Client: The target is a DUF4142 domain-containing protein from Cytophagales: MKTSTAGTLLLAACLLTACGNDAKDKAQEQNEARIDKQATAMSDDAKKEAKQVAGYMVDLFSMGLTEYELSKIALQKATNPEVRSYAQQAMNAHQQSEKSLRDAARQLNVTLPAGLSDDGEDRVSELQNTKAGTAFDIQYLKEMGTVNNKTIDLAKDLRDDAPTDQVRDIAKKILADDNTHKDRAKQLKNVLE

The starting nanobody, numbered sequentially along its chain, is: EVQLVESGGGLVQPGGSLRLSCAASGFDLFSPSPIGWVRRAPGKGEELVAYLIPVFNSTWYADSVKGRFTISADISKNTAYLQMNSLRVEDTAVYYCARGKRMGSGPSNVDYWGQGTLVTVSS

Consultant: Every structure and binding effect here is computed rather than measured.

Client: What happens with tyrosine in place of both Pro32 and Ser58 of the binder, plus phenylalanine in place of Lys101?

Consultant: This mutant is predicted to weaken binding. Originally, Pro32 rests against target Glu49, Ser58 touches target Leu108 and hydrogen-bonds to the Gln107 backbone, and Lys101 grazes the target around Pro163. Three aromatic rings may crowd these sites, but the mutant cannot be placed reliably, and no single change can be blamed.

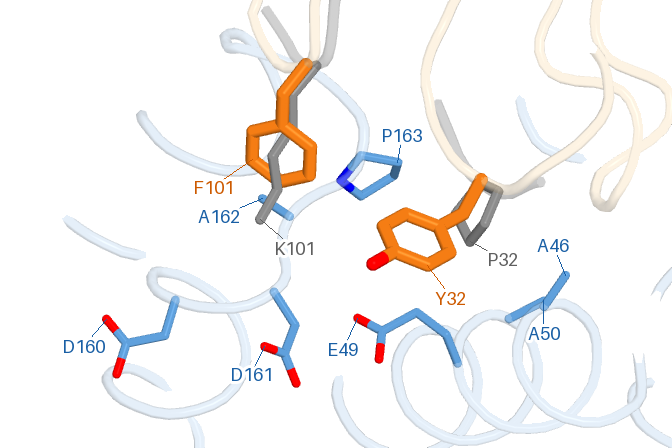
Tyrosine in place of Pro32 and phenylalanine in place of Lys101, with old side chains gray, new ones orange, and target residues, including Glu49 and Pro163, blue. These views use one predicted model apiece and draw its polar contacts as dashes; the text counts only contacts that most of the models share.

Client: And glycine in place of Asn57, in CDR2?

Consultant: That is predicted to destabilize the complex. The backbone of Asn57 hydrogen-bonds to target Asn109. Glycine could in principle keep that bond, so its flexibility may be the problem, though the mutant's position is too uncertain to tell.

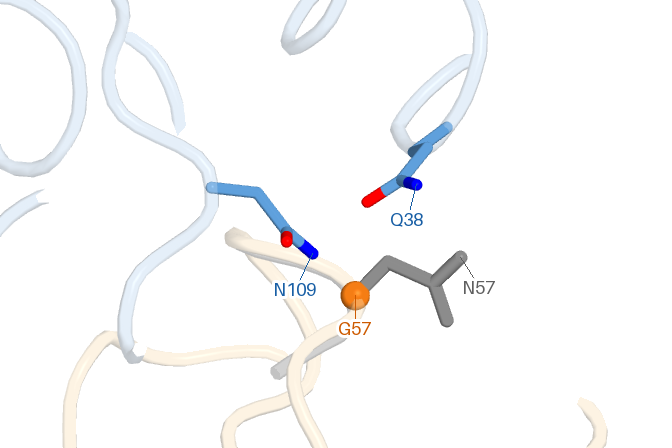
Glycine in place of Asn57, beside target Gln38 and Asn109.

Client: What about serine in place of Phe30, asparagine in place of Pro32 and arginine in place of Phe56?

Consultant: The combination is predicted to impair binding severely, and it has no dependable modelled position. In the starting design, Phe30 meets target Gln38, Met42 and Ala46, and Pro32 meets Glu49. Phe56, in CDR2, covers a hydrophobic target patch of Ala50, Val53, Leu108 and Val110. A charge would plausibly suit that patch poorly, but the arginine is never tested alone.

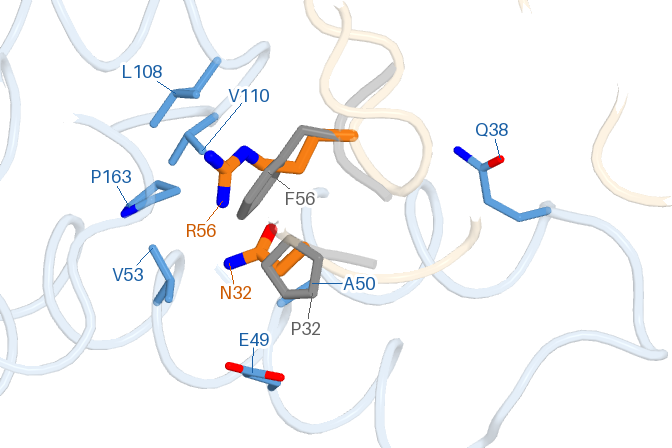
Arginine in place of Phe56 and asparagine in place of Pro32, overlaid on the earlier design's pose near target Glu49, Val53 and Leu108.

Client: How does asparagine in place of Arg102 fare?

Consultant: It is predicted to weaken binding. This CDR3 arginine forms a salt bridge with target Asp165, while lying close to the like charge of target Arg168. Short, neutral asparagine cannot make that bridge and perhaps offers nothing in return, but its contacts cannot be assigned.

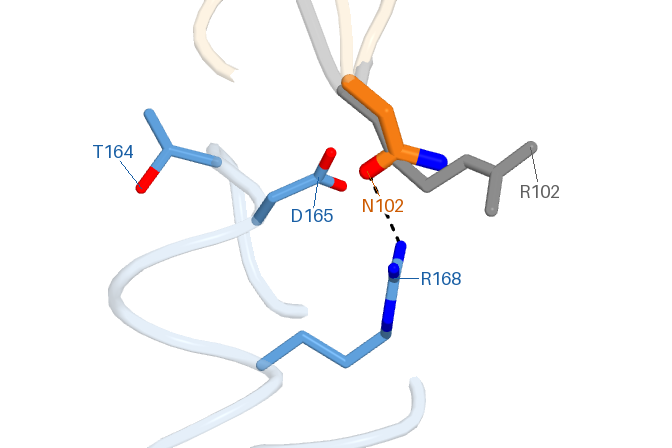
Asparagine in place of Arg102, near target Thr164, Asp165 and Arg168.

Client: And tyrosine in place of Ser105?

Consultant: The change is predicted to impair binding, so the starting design remains the current lead. Ser105, in CDR3, sits against target Asp165 and hydrogen-bonds to it. Tyrosine carries its hydroxyl much farther out and may not fit, though there is no trustworthy model of its contacts.

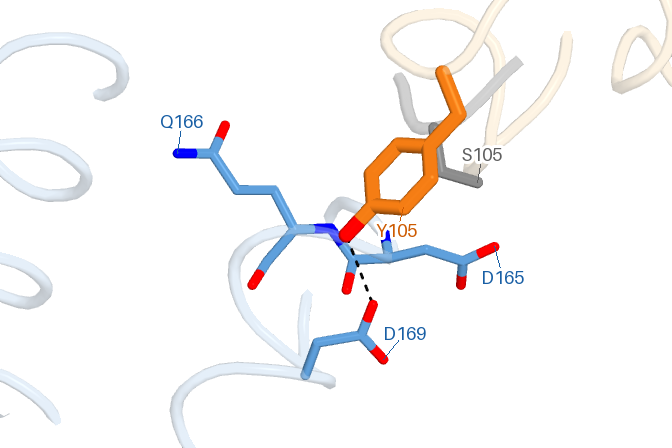
Tyrosine in place of Ser105, with target Asp165, Gln166 and Asp169.

Client: What does isoleucine in place of Pro32 do?

Consultant: It is predicted to strengthen binding greatly, and this mutant becomes the current lead. Proline at this CDR1 position touches target Glu49, whereas isoleucine also reaches Val53. Binder Val55 gains contact with target Met42, while Phe30 loses target Gln38. A branched aliphatic side chain seems to suit this helical surface. Tyrosine and asparagine appear here only alongside other changes, so they are not clean comparisons.

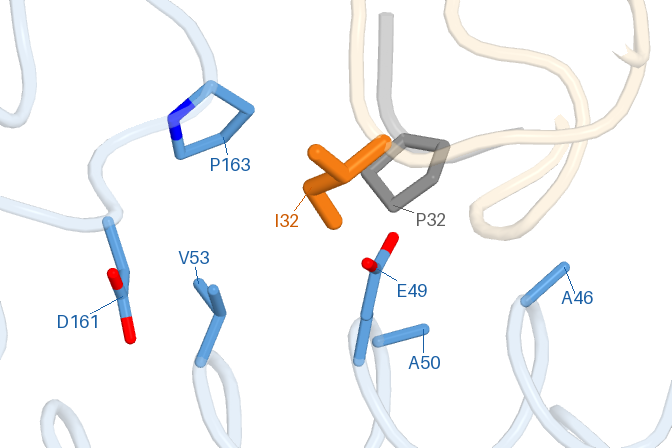
Isoleucine in place of Pro32, beside target Glu49, Ala50 and Val53.

Client: On that background, what about leucine in place of Pro34 with aspartate in place of Asn57?

Consultant: Predicted binding is about the same, and neither change is kept. Leucine touches target Pro163 just as proline does. Aspartate preserves the backbone hydrogen bond to target Asn109 and adds contact with Gln38, while binder Arg102 gains a hydrogen bond to the backbone of target Ala162. These extra contacts bring no evident benefit.

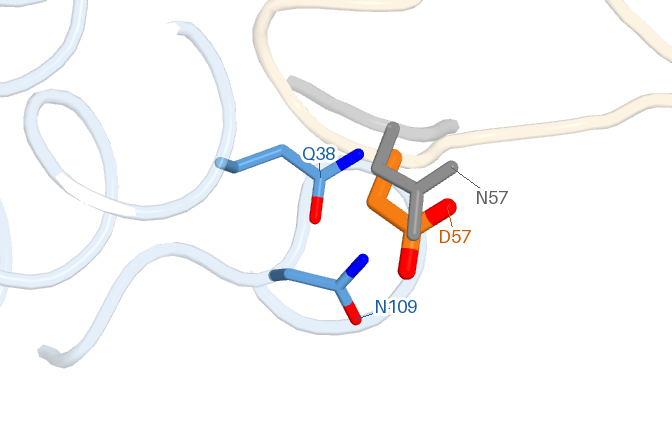
Aspartate in place of Asn57, with target Gln38 and Asn109.

Client: And serine in place of both Asp28 and Phe30?

Consultant: The pair is predicted to stabilize the complex, and both join the current lead. Asp28 only brushes target Ser43, and Ser28 has no lasting contact. Ser30 keeps phenylalanine's contact with target Met42 and adds hydrogen bonds to the backbone and side chain of Ser43, although binder Ile32 loses target Val53. A small hydroxyl may suit this target loop, but removing the charge at position 28 could also contribute.

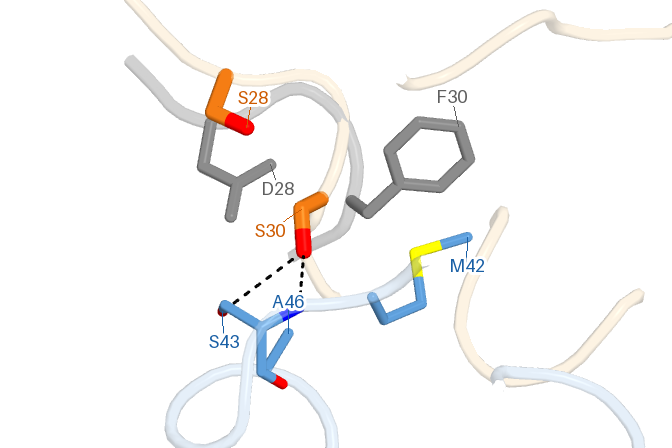
Serine in place of Phe30 and Asp28, near target Met42, Ser43 and Ala46.

Client: What comes of arginine in place of Lys101?

Consultant: It is predicted to leave binding essentially unchanged, so lysine stays. Both residues touch target Pro163. Arginine adds a hydrogen bond to the backbone of target Ala162 and a backbone-to-backbone bond with Asp165. The contacts do not explain why nothing is gained.

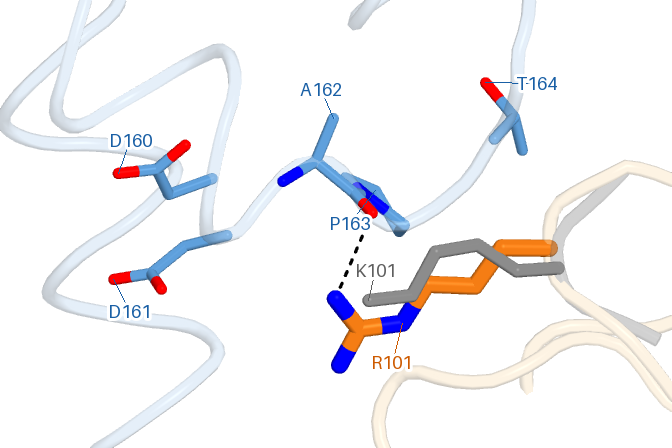
Arginine in place of Lys101, along target Asp160 to Thr164.

Client: How about leucine in place of Arg102?

Consultant: This one is predicted to improve binding and is carried forward. The salt bridge to target Asp165 goes, as does the like charge beside Arg168, and leucine merely skims Thr164 and Asp165. Binder Trp60 gains contact with target Gln107, and the binder's own Asn109 hydrogen-bonds to target Asp165, though Ser105 loses its close packing there. Asparagine also removes the charge, yet fares worse in the starting design, so relief of repulsion is an incomplete explanation. Leucine may let the loop settle differently.

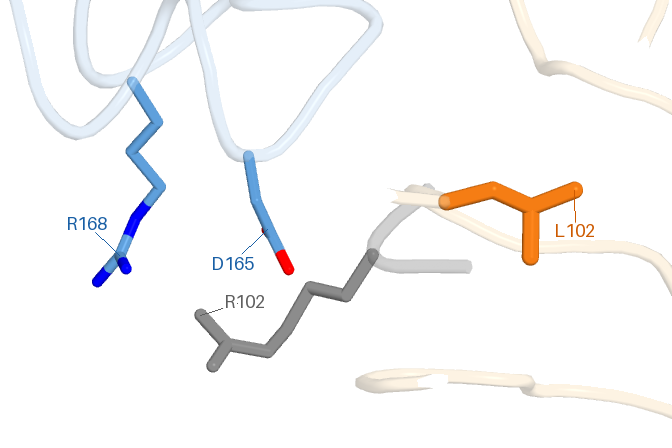
Leucine in place of Arg102, beside target Asp165 and Arg168.

Client: What about tyrosine in place of Ser30 with glutamate in place of Met103?

Consultant: Together they are predicted to weaken binding sharply. Tyrosine trades serine's Met42 contact and Ser43 hydrogen bonds for contacts with target Ala39, Ser43 and Ala46, plus a bond to the Ala39 backbone. Glutamate keeps methionine's contact with target Asp165 and bonds to the Gln166 backbone. Binder Ile32 shifts from target Ala50 to Val53, while Pro54 loses target Met42 and Val55 loses target Lys47. The ring may displace its neighbours, or the new acid may repel Asp165, but the effects cannot be separated.

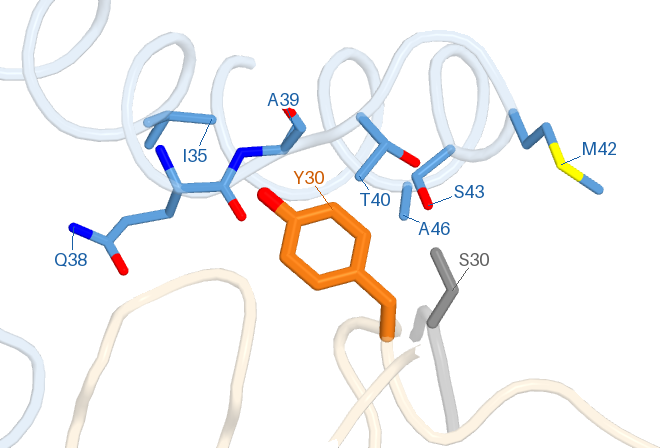
Tyrosine in place of Ser30, among target Ala39, Met42, Ser43 and Ala46.

Client: And histidine in place of Tyr51 with leucine in place of Val55?

Consultant: This CDR2 mutant is predicted to destabilize the complex greatly. Position 51 has only marginal contact either way, and leucine meets the same target residues as valine: Met42, Ala46, Lys47 and Ala50. The losses lie elsewhere, in hydrogen bonds from Ser30 to target Ser43 and from Ser58 to target Gln107, and in Pro54's contact with target Met42. The longer leucine might push the surfaces apart, or histidine might support the loop less well.

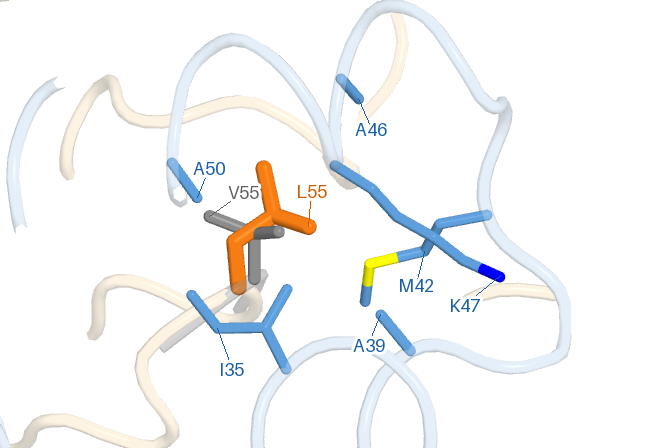
Leucine in place of Val55, with target Met42, Ala46, Lys47 and Ala50.

Client: What does histidine in place of Pro34 do?

Consultant: It is predicted to impair binding, so proline stays. Proline lightly touches target Pro163 and Thr164, while histidine hydrogen-bonds to the Pro163 backbone. Binder Phe56 and Met103 gain contacts with that loop, and Ser30 now bonds to the target Ser43 backbone through its own backbone. However, Ile32 loses target Glu49 and Ala50, which may outweigh the gains.

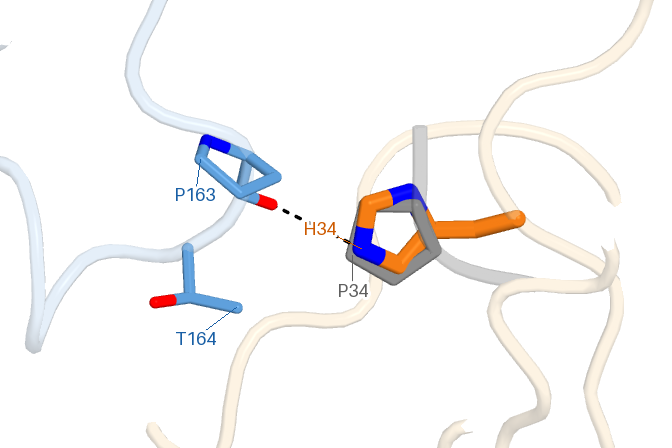
Histidine in place of Pro34, beside target Pro163 and Thr164.

Client: What about proline in place of Lys101, threonine in place of Gly106 and histidine in place of the binder's Asn109?

Consultant: These CDR3 changes are predicted to strengthen binding, and all enter the current lead. Lysine touches target Thr164, whereas proline also reaches Asp165. Histidine keeps asparagine's contact and hydrogen bond with Asp165, and position 106 has no persistent contact before or after. Binder Phe56 and Asn57 now engage target Gln38, and Met103 gains target Thr164. Adding proline and replacing glycine could stiffen the loop, but no change can be credited individually.

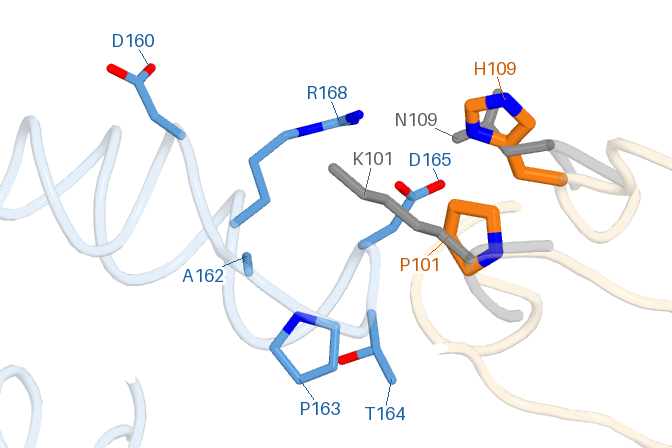
Proline in place of Lys101 and histidine in place of binder Asn109, near target Thr164 and Asp165.

Client: And glutamate in place of both Ser30 and Met103, with tyrosine in place of His109?

Consultant: That mutant is predicted to impair binding severely, and its placement is uncertain. In the current lead, Ser30 bonds to the backbone of target Ser43, Met103 pairs its backbone with target Asp165 and Gln166, and His109 bonds to Asp165. Added bulk or charge could disturb any of these. Both mutants carrying Glu103 fare badly, which suggests repulsion from Asp165, but both also replace Ser30.

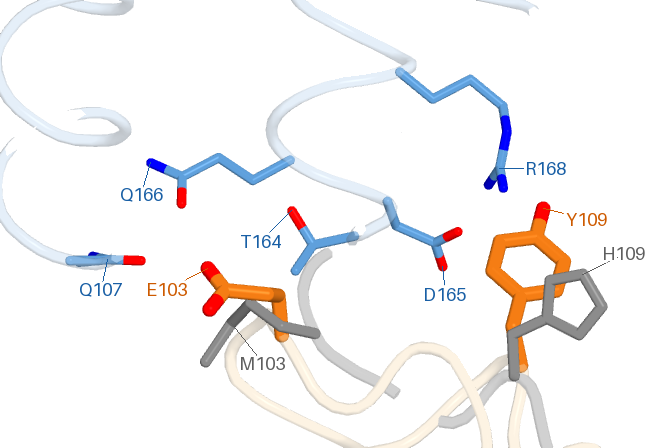
Glutamate in place of Met103 and tyrosine in place of His109, near target Thr164, Asp165 and Gln166.

Client: Which design ranks highest overall?

Consultant: The one carrying Ser28, Ser30, Ile32, Pro101, Leu102, Thr106 and His109. It is predicted to bind far better than the start, with a confidently modelled interface. Its sequence is: EVQLVESGGGLVQPGGSLRLSCAASGFSLSSISPIGWVRRAPGKGEELVAYLIPVFNSTWYADSVKGRFTISADISKNTAYLQMNSLRVEDTAVYYCARGPLMGSTPSHVDYWGQGTLVTVSS

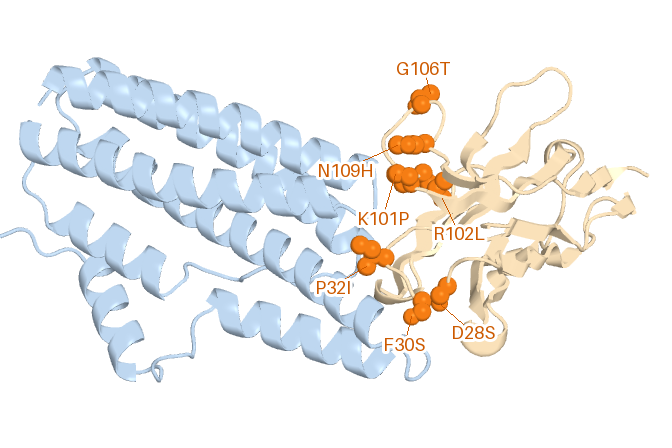
The whole final complex, with the target pale blue, the binder pale orange, and side chains that differ from the start as orange spheres.

Client: So what does this target want from a binder?

Consultant: The predictions favor a hydrophobic centre, with binder Ile32 against target Glu49 and Ala50, Val55 against Met42, Ala46, Lys47 and Ala50, and Phe56 over Ala50, Val53, Leu108 and Val110. Of these, Ile32 has the clearest individual support.

Around that centre they favor compact polar residues, with Ser30 at target Ser43, Asn57 at target Asn109 and Ser58 at target Gln107. In CDR3, they favor surrounding target Asp165 with Pro101, the Met103 backbone and hydrogen bonds from Ser105 and His109, with leucine preferred at 102.

They disfavor glycine at 57, histidine at 34, asparagine at 102 and tyrosine at 105. Less certainly, because the changes come in groups, they disfavor arginine at 56, leucine at 55, glutamate at 103, and tyrosine or glutamate at 30. A new hydrogen bond appears to be worth little if it costs packing elsewhere.